# Tuning an antibody Fv against a phage tail assembly protein

The target was a phage tail assembly protein from Rhizobium leguminosarum, or possibly one domain of it. The site was mostly helical, with nonpolar side chains alongside charged and polar ones.

Target sequence: MITYQLSKPVEHGGHTYQNLSFRAPETGDLIAAEQFKGQISQTVAMLAMMSDVPLPAFKRVPLRELYQIMELTKDFLGNALATTGD

Starting Fv: VH: QVQLVQSGAEVKKPGASVKVSCKASGYDFKYDFIHWVRQAPGQGLEWMGTIFILLDLTNYAQKFQGRVSMTRDTSTSTVYMELSSLRYEDTAVYYCARSGMYEDDDEAVQNFDALDYWGQGTLVTVSS VL: QSVLTQPASVSGSPGQSITISCTGTSSDVGDLDLVSWYQQHPGKAPKLMIYEVSKRASGVSSRFSGSKSGNTASLTISGLQAEDEADYYCFSYLKGNLAVFGGGTKLTVL

Folding the sequences together gives this model.
């Protein structure tokens, strides 16, 4: 479980998201993410599912903080995506 | 400011391997995709594959699967493309080019298709 | 054969408008939401002109515009000038996080 606190909360659907917790990805996350075009969109979708944050809310995370989250979670994401048979 | 500088021209024999480098400067490249694109003499552009630097994640065109390897060294801001089992038809100029993310008003936007900076190209000649 | 089909050549006179097409020939190309266009003069690296179908790259003249309809993306160059004579390539995302260039179009300015 990897945690990250947003500098400002994100509001969506009557919920507030600021303290994010990322579980390890599951095969279902990868399959669901493949419906999105482009690797960044797939990565954002995976992070949203791993944190139980709705994708529209997660898309409002500032880009600088998204980069920080990607760095913190890179062993989760790189390992999951590397199984595609390069 | 943003600059991609590639290693010099190479002459190789059939069956050999070549490793071309692409050094990024003027920015923090770890959030980039680095694409490799080649162009045989008198021919069009051919996409070979890409590496997402942050995640060390590669995607290769099917034509090059098993012969191409893309790696990065974040400490030197350098990407490498290695092509093995060279043939005469691998004679080409090899380019690196970058794309990345940027923020649109409402969301992070992937620039996957926007190869906005290109290296100068590296001529690889395969001859006996 | 590329899954993106471009005409081999197009021509126009100075001041005219021309359009270069880029047509997807496979389901792998999808809806062409991530299409870009590159200009290449002889002996030079390609230059990004248009990305995400219709967005102009920094420093690119407003004479260049992009659009799409169905499985065809289009690059339009208005007010044609001698310096526009070059090769033009479309580039698109493919399913599976792959990409492909079109075969290229030689633009001649007569």
């Amino acid at each position: 479980m990897i945690t990250y606190q947003l500098s400002k909360p994100v509001e969506h659907g009557g919920h507030t998201y600021q303290n994010l917790s990322f579980r390890a990805p599951e095969t279902g996350d990868l399959i669901a993410a493949e419906q999105f075009k482009g690797q960044i969109s797939q990565t954002v979708a995976m992070l949203a599912m791993m944190s139980d944050v709705p994708l529209p809310a997660f898309k409002r995370v500032p880009l600088r903080e998204l980069y920080q989250i990607m760095e913190l979670t890179k062993d989760f994401l790189g390992n999951a995506l590397a199984t595609t048979g390069d | 400011q943003v600059q991609l500088v590639q290693s010099g021209a190479e002459v190789k024999k059939p069956g050999a391997s070549v490793k071309v480098s692409c050094k990024a400067s003027g920015y923090d490249f770890k959030y980039d995709f680095i694409h490799w694109v080649r162009q045989a003499p008198g021919q069009g552009l051919e996409w070979m594959g890409t590496i997402f630097i942050l995640l060390d994640l590669t995607n290769y065109a099917q034509k090059f699967q098993g012969r191409v390897s893309m790696t990065r060294d974040t400490s030197t801001s350098t990407v490498y493309m290695e092509l093995s089992s060279l043939r005469y038809e691998d004679t080409a100029v090899y380019y690196c080019a970058r794309s990345g993310m940027y923020e649109d008003d409402d969301e992070a936007v992937q620039n996957f298709d926007a190869l906005d900076y290109w290296g100068q190209g590296t001529l690889v000649t395969v001859s006996s | 054969q590329s899954v993106l089909t471009q005409p081999a050549s197009v021509s126009g006179s100075p001041g005219q408008s021309i359009t270069i097409s880029c047509t997807g020939t496979s389901s792998d190309v999808g809806d062409l939401d991530l299409v870009s266009w590159y200009q290449q003069h002889p002996g030079k690296a390609p230059k990004l002109m248009i990305y995400e179908v219709s967005k102009r790259a920094s420093g690119v003249s407003s004479r260049f515009s992009g659009s799409k309809s169905g499985n065809t993306a289009s690059l339009t160059i208005s007010g044609l000038q001698a310096e526009d004579e070059a090769d033009y390539y479309c580039f698109s995302y493919l399913k599976g996080n792959l990409a492909v260039f079109g075969g290229g179009t030689k633009l001649t300015v007569l």

Residues are numbered sequentially along each chain, not by an antibody scheme, and binder residues are marked heavy or light. The structures were all computer models, and every effect on binding was predicted from them, with nothing measured.

In the starting model, the heavy chain covered target I40 and the helical stretch from L63 to L81, while the light chain met target K37, G38, Q39 and Q42. Each round mutated the best design so far, called the baseline, and was compared with it.

## Heavy CDR1 and CDR2 along the helix

Round 1 tried heavy L55->F in CDR-H2, where the leucine rested against target K74 and L77. The variant came out behind in the prediction. It gave no reliable pose, so its contacts were unknown. One possible reading is that a rigid, flat ring fitted this spot less well than a smaller, branched side chain, even though both are hydrophobic.

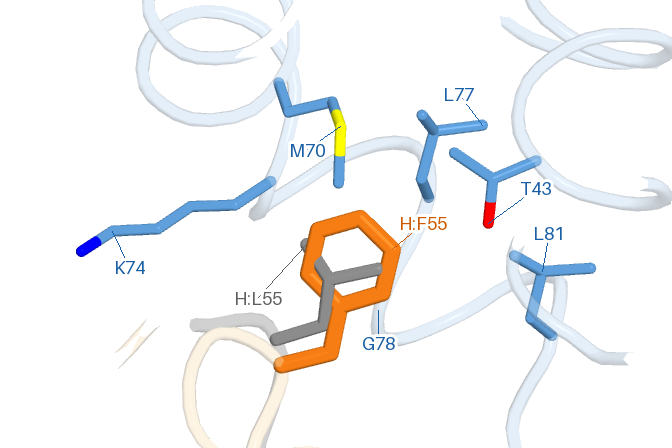
Heavy L55->F near target K74, L77, G78 and L81, with the old side chain in gray, the new one in orange and the target's residues in blue. In every panel, a dashed line is a polar contact in that particular model; the description keeps to bonds found in a majority of the models.

In round 2 the mutation was heavy Y31->A in CDR-H1. The tyrosine lay against target Y67 and hydrogen-bonded to E71. The alanine version was predicted to bind worse, and the model could not place it with confidence. A methyl group has neither a ring's surface nor a hydroxyl, so both interactions were probably lost.

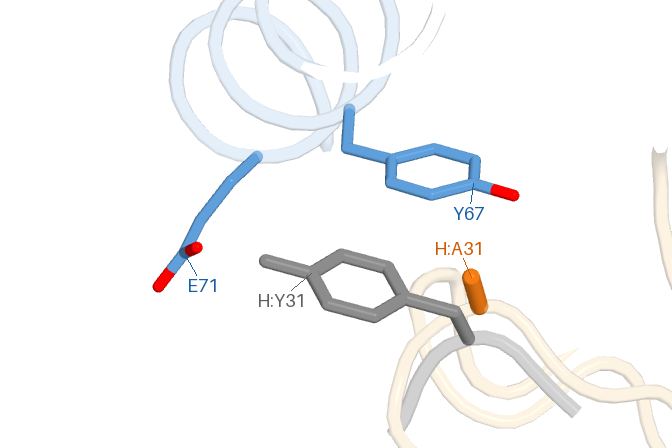
Heavy Y31->A beside target Y67 and E71.

Round 3 changed the same tyrosine, the partner of target Y67 and E71, through heavy Y31->L. This also came out behind in the prediction, with an uncertain pose. Leucine offers more nonpolar bulk than alanine, so the two results together suggested that the position favored the aromatic face, the hydrogen bond, or both. Heavy Y31 stayed.

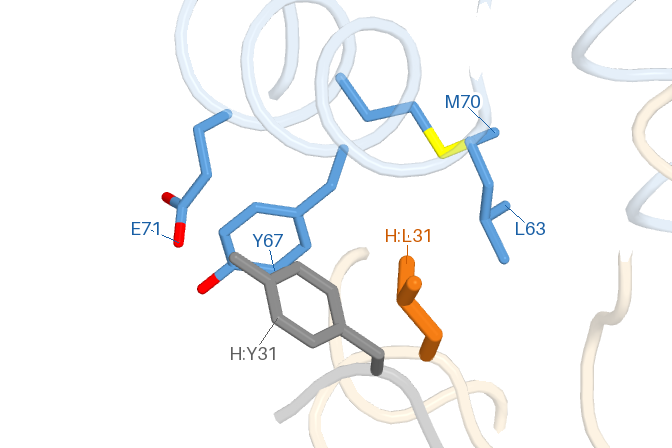
Heavy Y31->L with target L63, Y67, M70 and E71.

## The CDR3 loops around target K37 to S41

Round 4 made heavy Q110->N in CDR-H3, where the glutamine leaned on target I40. Predicted binding was worse, and no dependable pose emerged. Asparagine keeps the amide but is one methylene shorter, which may have cost it the reach to the isoleucine.

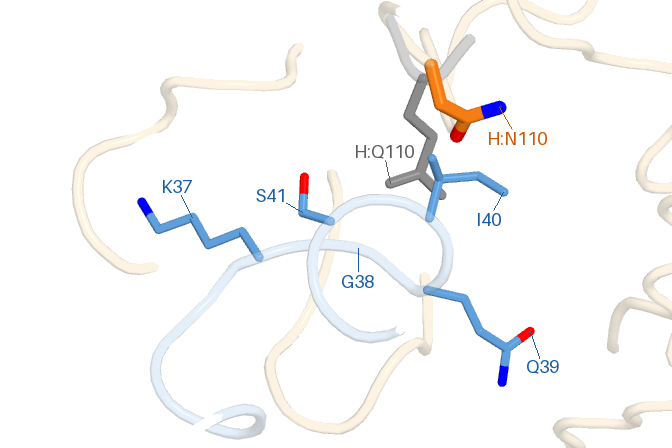
Heavy Q110->N next to the target segment from K37 to S41.

Heavy Q110->L followed in round 5, replacing that neighbor of target I40 with a purely nonpolar side chain. It finished behind the baseline in the prediction. Its placement was unresolved, leaving no contacts to explain why. Leucine beside isoleucine is ordinarily a good match, so perhaps glutamine's unbranched shape or polar tip mattered to the loop.

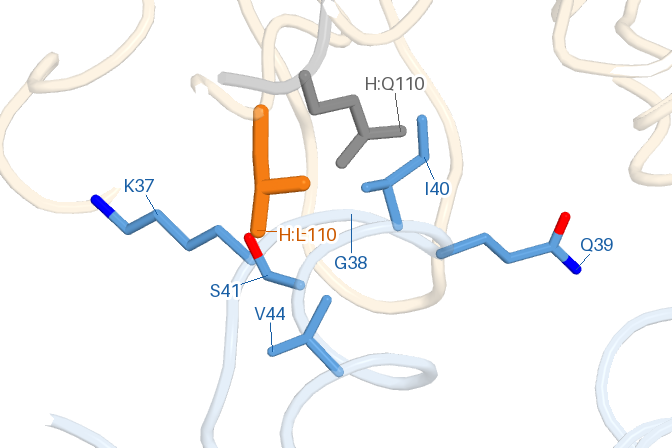
Heavy Q110->L with target Q39, I40, S41 and V44.

Round 6 combined heavy T58->L/Q110->L. The threonine, in CDR-H2, had hydrogen-bonded to target D86, and the glutamine had touched target I40. The pair was predicted to bind worse and yielded no trustworthy structure. Leucine cannot form a side-chain hydrogen bond, but since heavy Q110->L had already lost ground alone, the effect of heavy T58->L could not be separated out.

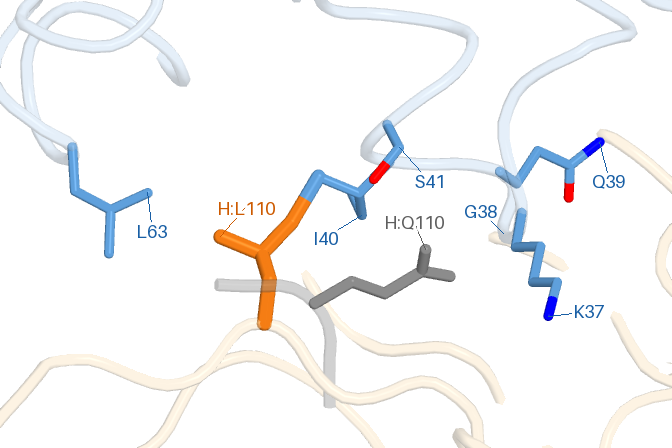
Heavy Q110->L from the double mutant, near target Q39, I40, S41 and L63.

Round 7 moved to CDR-L3 with light Y93->H. The tyrosine ring covered target K37 and G38. In the prediction, histidine came out behind. The pose was unclear, but a smaller, more polar ring would plausibly cover less of the lysine's carbon chain and the backbone at the glycine.

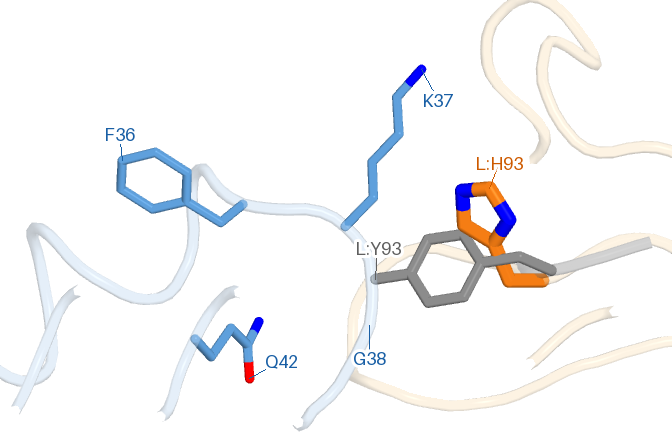
Light Y93->H beside target F36, K37, G38 and Q42.

In round 8, heavy Q110->Y put an aromatic ring where glutamine had met target I40. This variant was predicted to bind worse, again without a settled pose. Shorter, more hydrophobic and larger replacements had now all trailed glutamine, suggesting that its combination of length, flexibility and polarity suited the loop. The starting design remained the baseline.

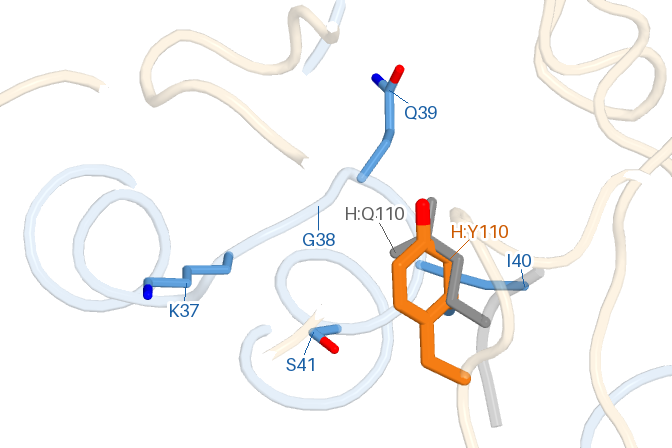
Heavy Q110->Y alongside target K37, G38, Q39, I40 and S41.

## The heavy chain over target M70 and I40

Round 9 tested heavy L54->F in CDR-H2, where the leucine touched target M70. The mutant came out ahead in the prediction and became the baseline.

The phenylalanine kept target M70 and extended to E71 and K74. Glutamate and lysine have nonpolar stems below their charged ends, and the broader ring probably made use of that surface. Elsewhere, heavy Y31 gained contact with target M70, heavy F52 reached target T43, and heavy V109 formed a backbone-to-backbone hydrogen bond with target K59. The backbone of heavy M101 lost its hydrogen bond to target Y67. Some of the benefit may therefore have come from a wider resettling of the interface.

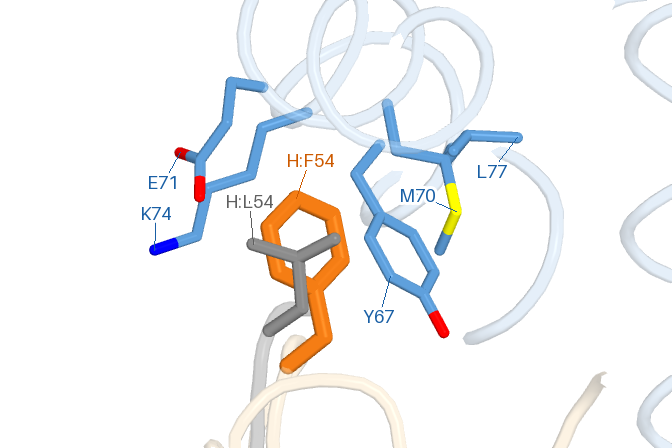
Heavy L54->F with target Y67, M70, E71, K74 and L77.

Round 10 introduced heavy D113->Y in CDR-H3. The aspartate sat against target G38 and I40, hydrogen-bonding to S41 and to the backbone of Q39 and I40. The variant was predicted to bind far worse and could not be positioned reliably. A small carboxylate is well suited to accepting hydrogen bonds from exposed backbone NH groups at the start of a helix. Tyrosine likely broke that network and crowded the space as well.

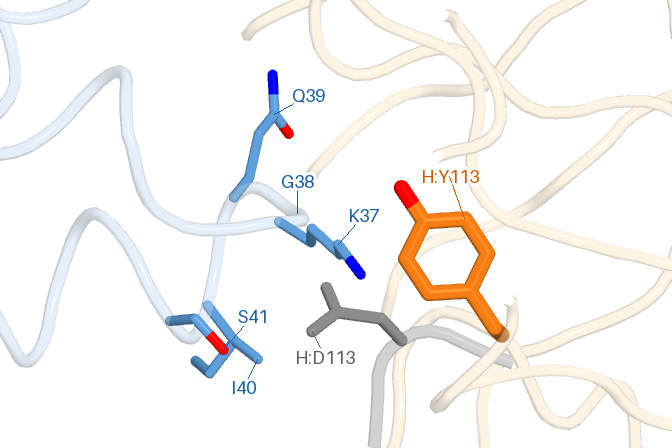
Heavy D113->Y at the target segment from K37 to S41.

With heavy F54->Y, round 11 added a hydroxyl to the ring lying on target M70, E71 and K74. It came out far behind in the prediction, so phenylalanine was retained. No credible pose was available to explain so large an effect. As both leucine and phenylalanine were accommodated here, the hydroxyl may have clashed with the helix or been buried without a partner.

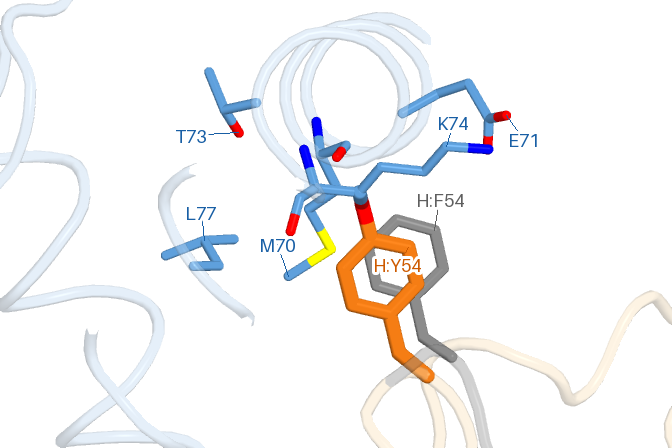
Heavy F54->Y near target M70, E71, T73, K74 and L77.

Round 12 made heavy M101->F in CDR-H3. The methionine occupied a hydrophobic patch formed by target I40, L63, L66, Y67 and M70. Phenylalanine was predicted to bind better and was carried forward alongside heavy F54.

The ring held all of those contacts and added target T43 and V44, suggesting that it filled the space between the helices more completely. Some contacts dropped away: heavy F52 with target T43, heavy N111 with target V44, and light Y93 with target K37. Fuller packing in the center apparently outweighed those losses.

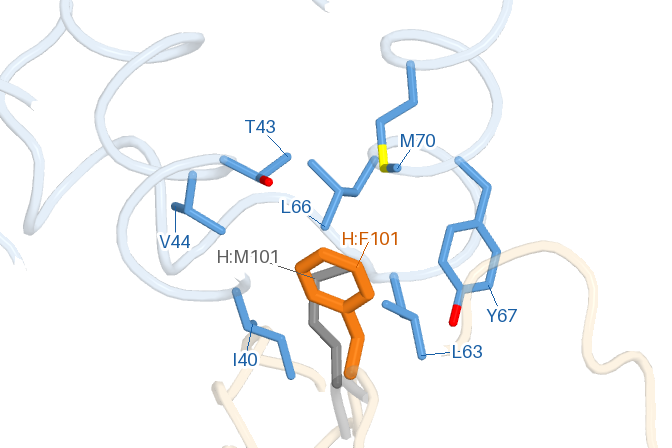
Heavy M101->F among target I40, T43, V44, L63, L66, Y67 and M70.

## The light-chain side, around target K37 and Q42

Round 13 tried light D31->Y in CDR-L1, where the aspartate formed a salt bridge with target K37. The prediction put it far behind the baseline, and it was dropped. Its binding geometry remained uncertain. Tyrosine removed the charge, but its bulk could also have disturbed the loop or its neighbors, so the decline could not be assigned to the salt bridge alone.

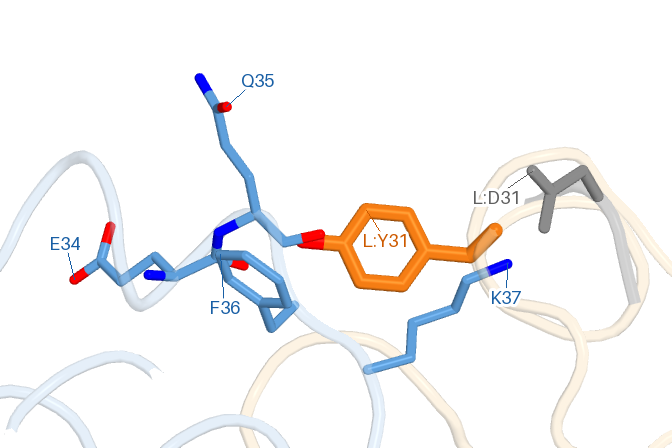
Light D31->Y, laid onto the earlier design's pose, with target E34, Q35, F36 and K37.

Round 14 paired heavy F112->N/light N97->R. The phenylalanine, in CDR-H3, only grazed target I40, while the asparagine, in CDR-L3, touched target Q39 and hydrogen-bonded to Q42. Together the mutations came out ahead in the prediction, and both entered the baseline.

Heavy N112 still made only glancing contact with target I40. Light R97 lay along target Q39, Q42 and L81, and its backbone hydrogen-bonded to Q39. It also hydrogen-bonded to target Q42, T84 and the backbone of L81. Arginine's long stem and multiple donors seemed suited to spanning these two parts of the target, though this round alone could not divide the credit between the mutations.

Nearby, heavy T50 picked up target Q39, and heavy F52 met target T43 and L81. Target K37 lost both its contact with light L34 and its salt bridge with light D31, so that bridge appeared dispensable in this arrangement.

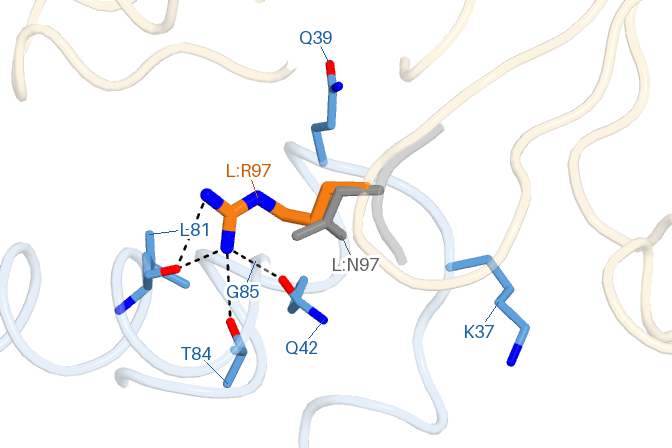
Light N97->R with target Q39, Q42, L81, T84 and G85.

Round 15 applied light R97->N while keeping heavy N112, replacing the arginine that linked target Q39 and Q42 with L81 and T84. The reversion was predicted to bind worse, and arginine stayed. Asparagine still touched target Q39 and hydrogen-bonded to Q42, but it lost the backbone bond to Q39 and no longer reached L81 or T84. Light Y93 also lost contact with target Q39. This isolated a contribution from the arginine, probably through its reach, while leaving open whether heavy N112 helped.

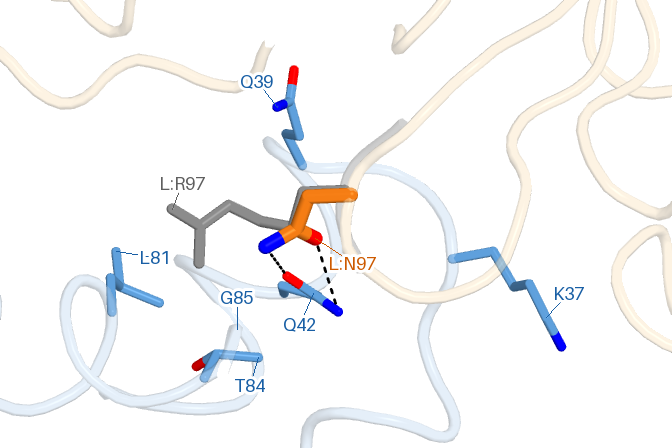
Light R97->N with target Q39, Q42, L81, T84 and G85.

## The interface as a whole

The best design was the one from round 14, carrying heavy L54->F/M101->F/F112->N and light N97->R. It was predicted to bind far better than the starting Fv, and its interface was modeled with confidence.

Final Fv: VH: QVQLVQSGAEVKKPGASVKVSCKASGYDFKYDFIHWVRQAPGQGLEWMGTIFIFLDLTNYAQKFQGRVSMTRDTSTSTVYMELSSLRYEDTAVYYCARSGFYEDDDEAVQNNDALDYWGQGTLVTVSS VL: QSVLTQPASVSGSPGQSITISCTGTSSDVGDLDLVSWYQQHPGKAPKLMIYEVSKRASGVSSRFSGSKSGNTASLTISGLQAEDEADYYCFSYLKGRLAVFGGGTKLTVL

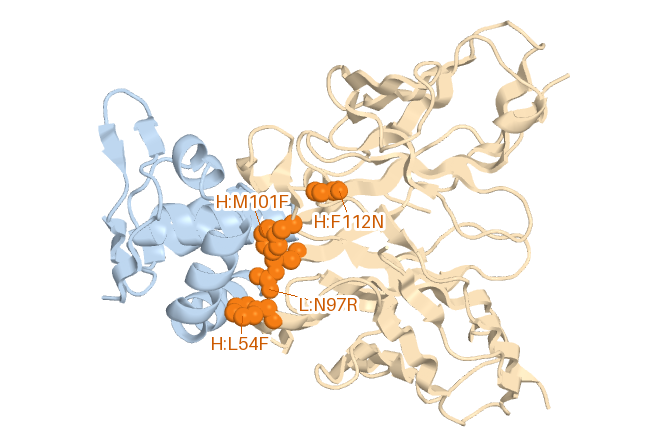
The whole final complex, with the target in pale blue, the binder in pale orange and the side chains that differ from the start as orange spheres.

For this target, the predictions favored a well-filled hydrophobic center. That meant phenylalanine at heavy 101, between target I40, V44 and the L63 to M70 stretch, and another at heavy 54, across target M70, E71 and K74. Beside them, leucine was preferred at heavy 55, and tyrosine at heavy 31 against target Y67 and E71.

Around that center, they favored polar side chains of the appropriate reach: a compact aspartate at heavy 113 for the backbone of target Q39 to S41, and a long arginine at light 97 spanning target Q42 to T84. They also favored keeping light Y93 over target K37 and G38, along with heavy Q110 and light D31, although the final contacts did not explain those last two preferences.

The changes to avoid, on these predictions, were trimming the contacting tyrosines and adding rings indiscriminately. Phenylalanine helped at heavy 54 but hurt next door at heavy 55, and the largest predicted losses came from placing tyrosine at heavy 54, heavy 113 or light 31.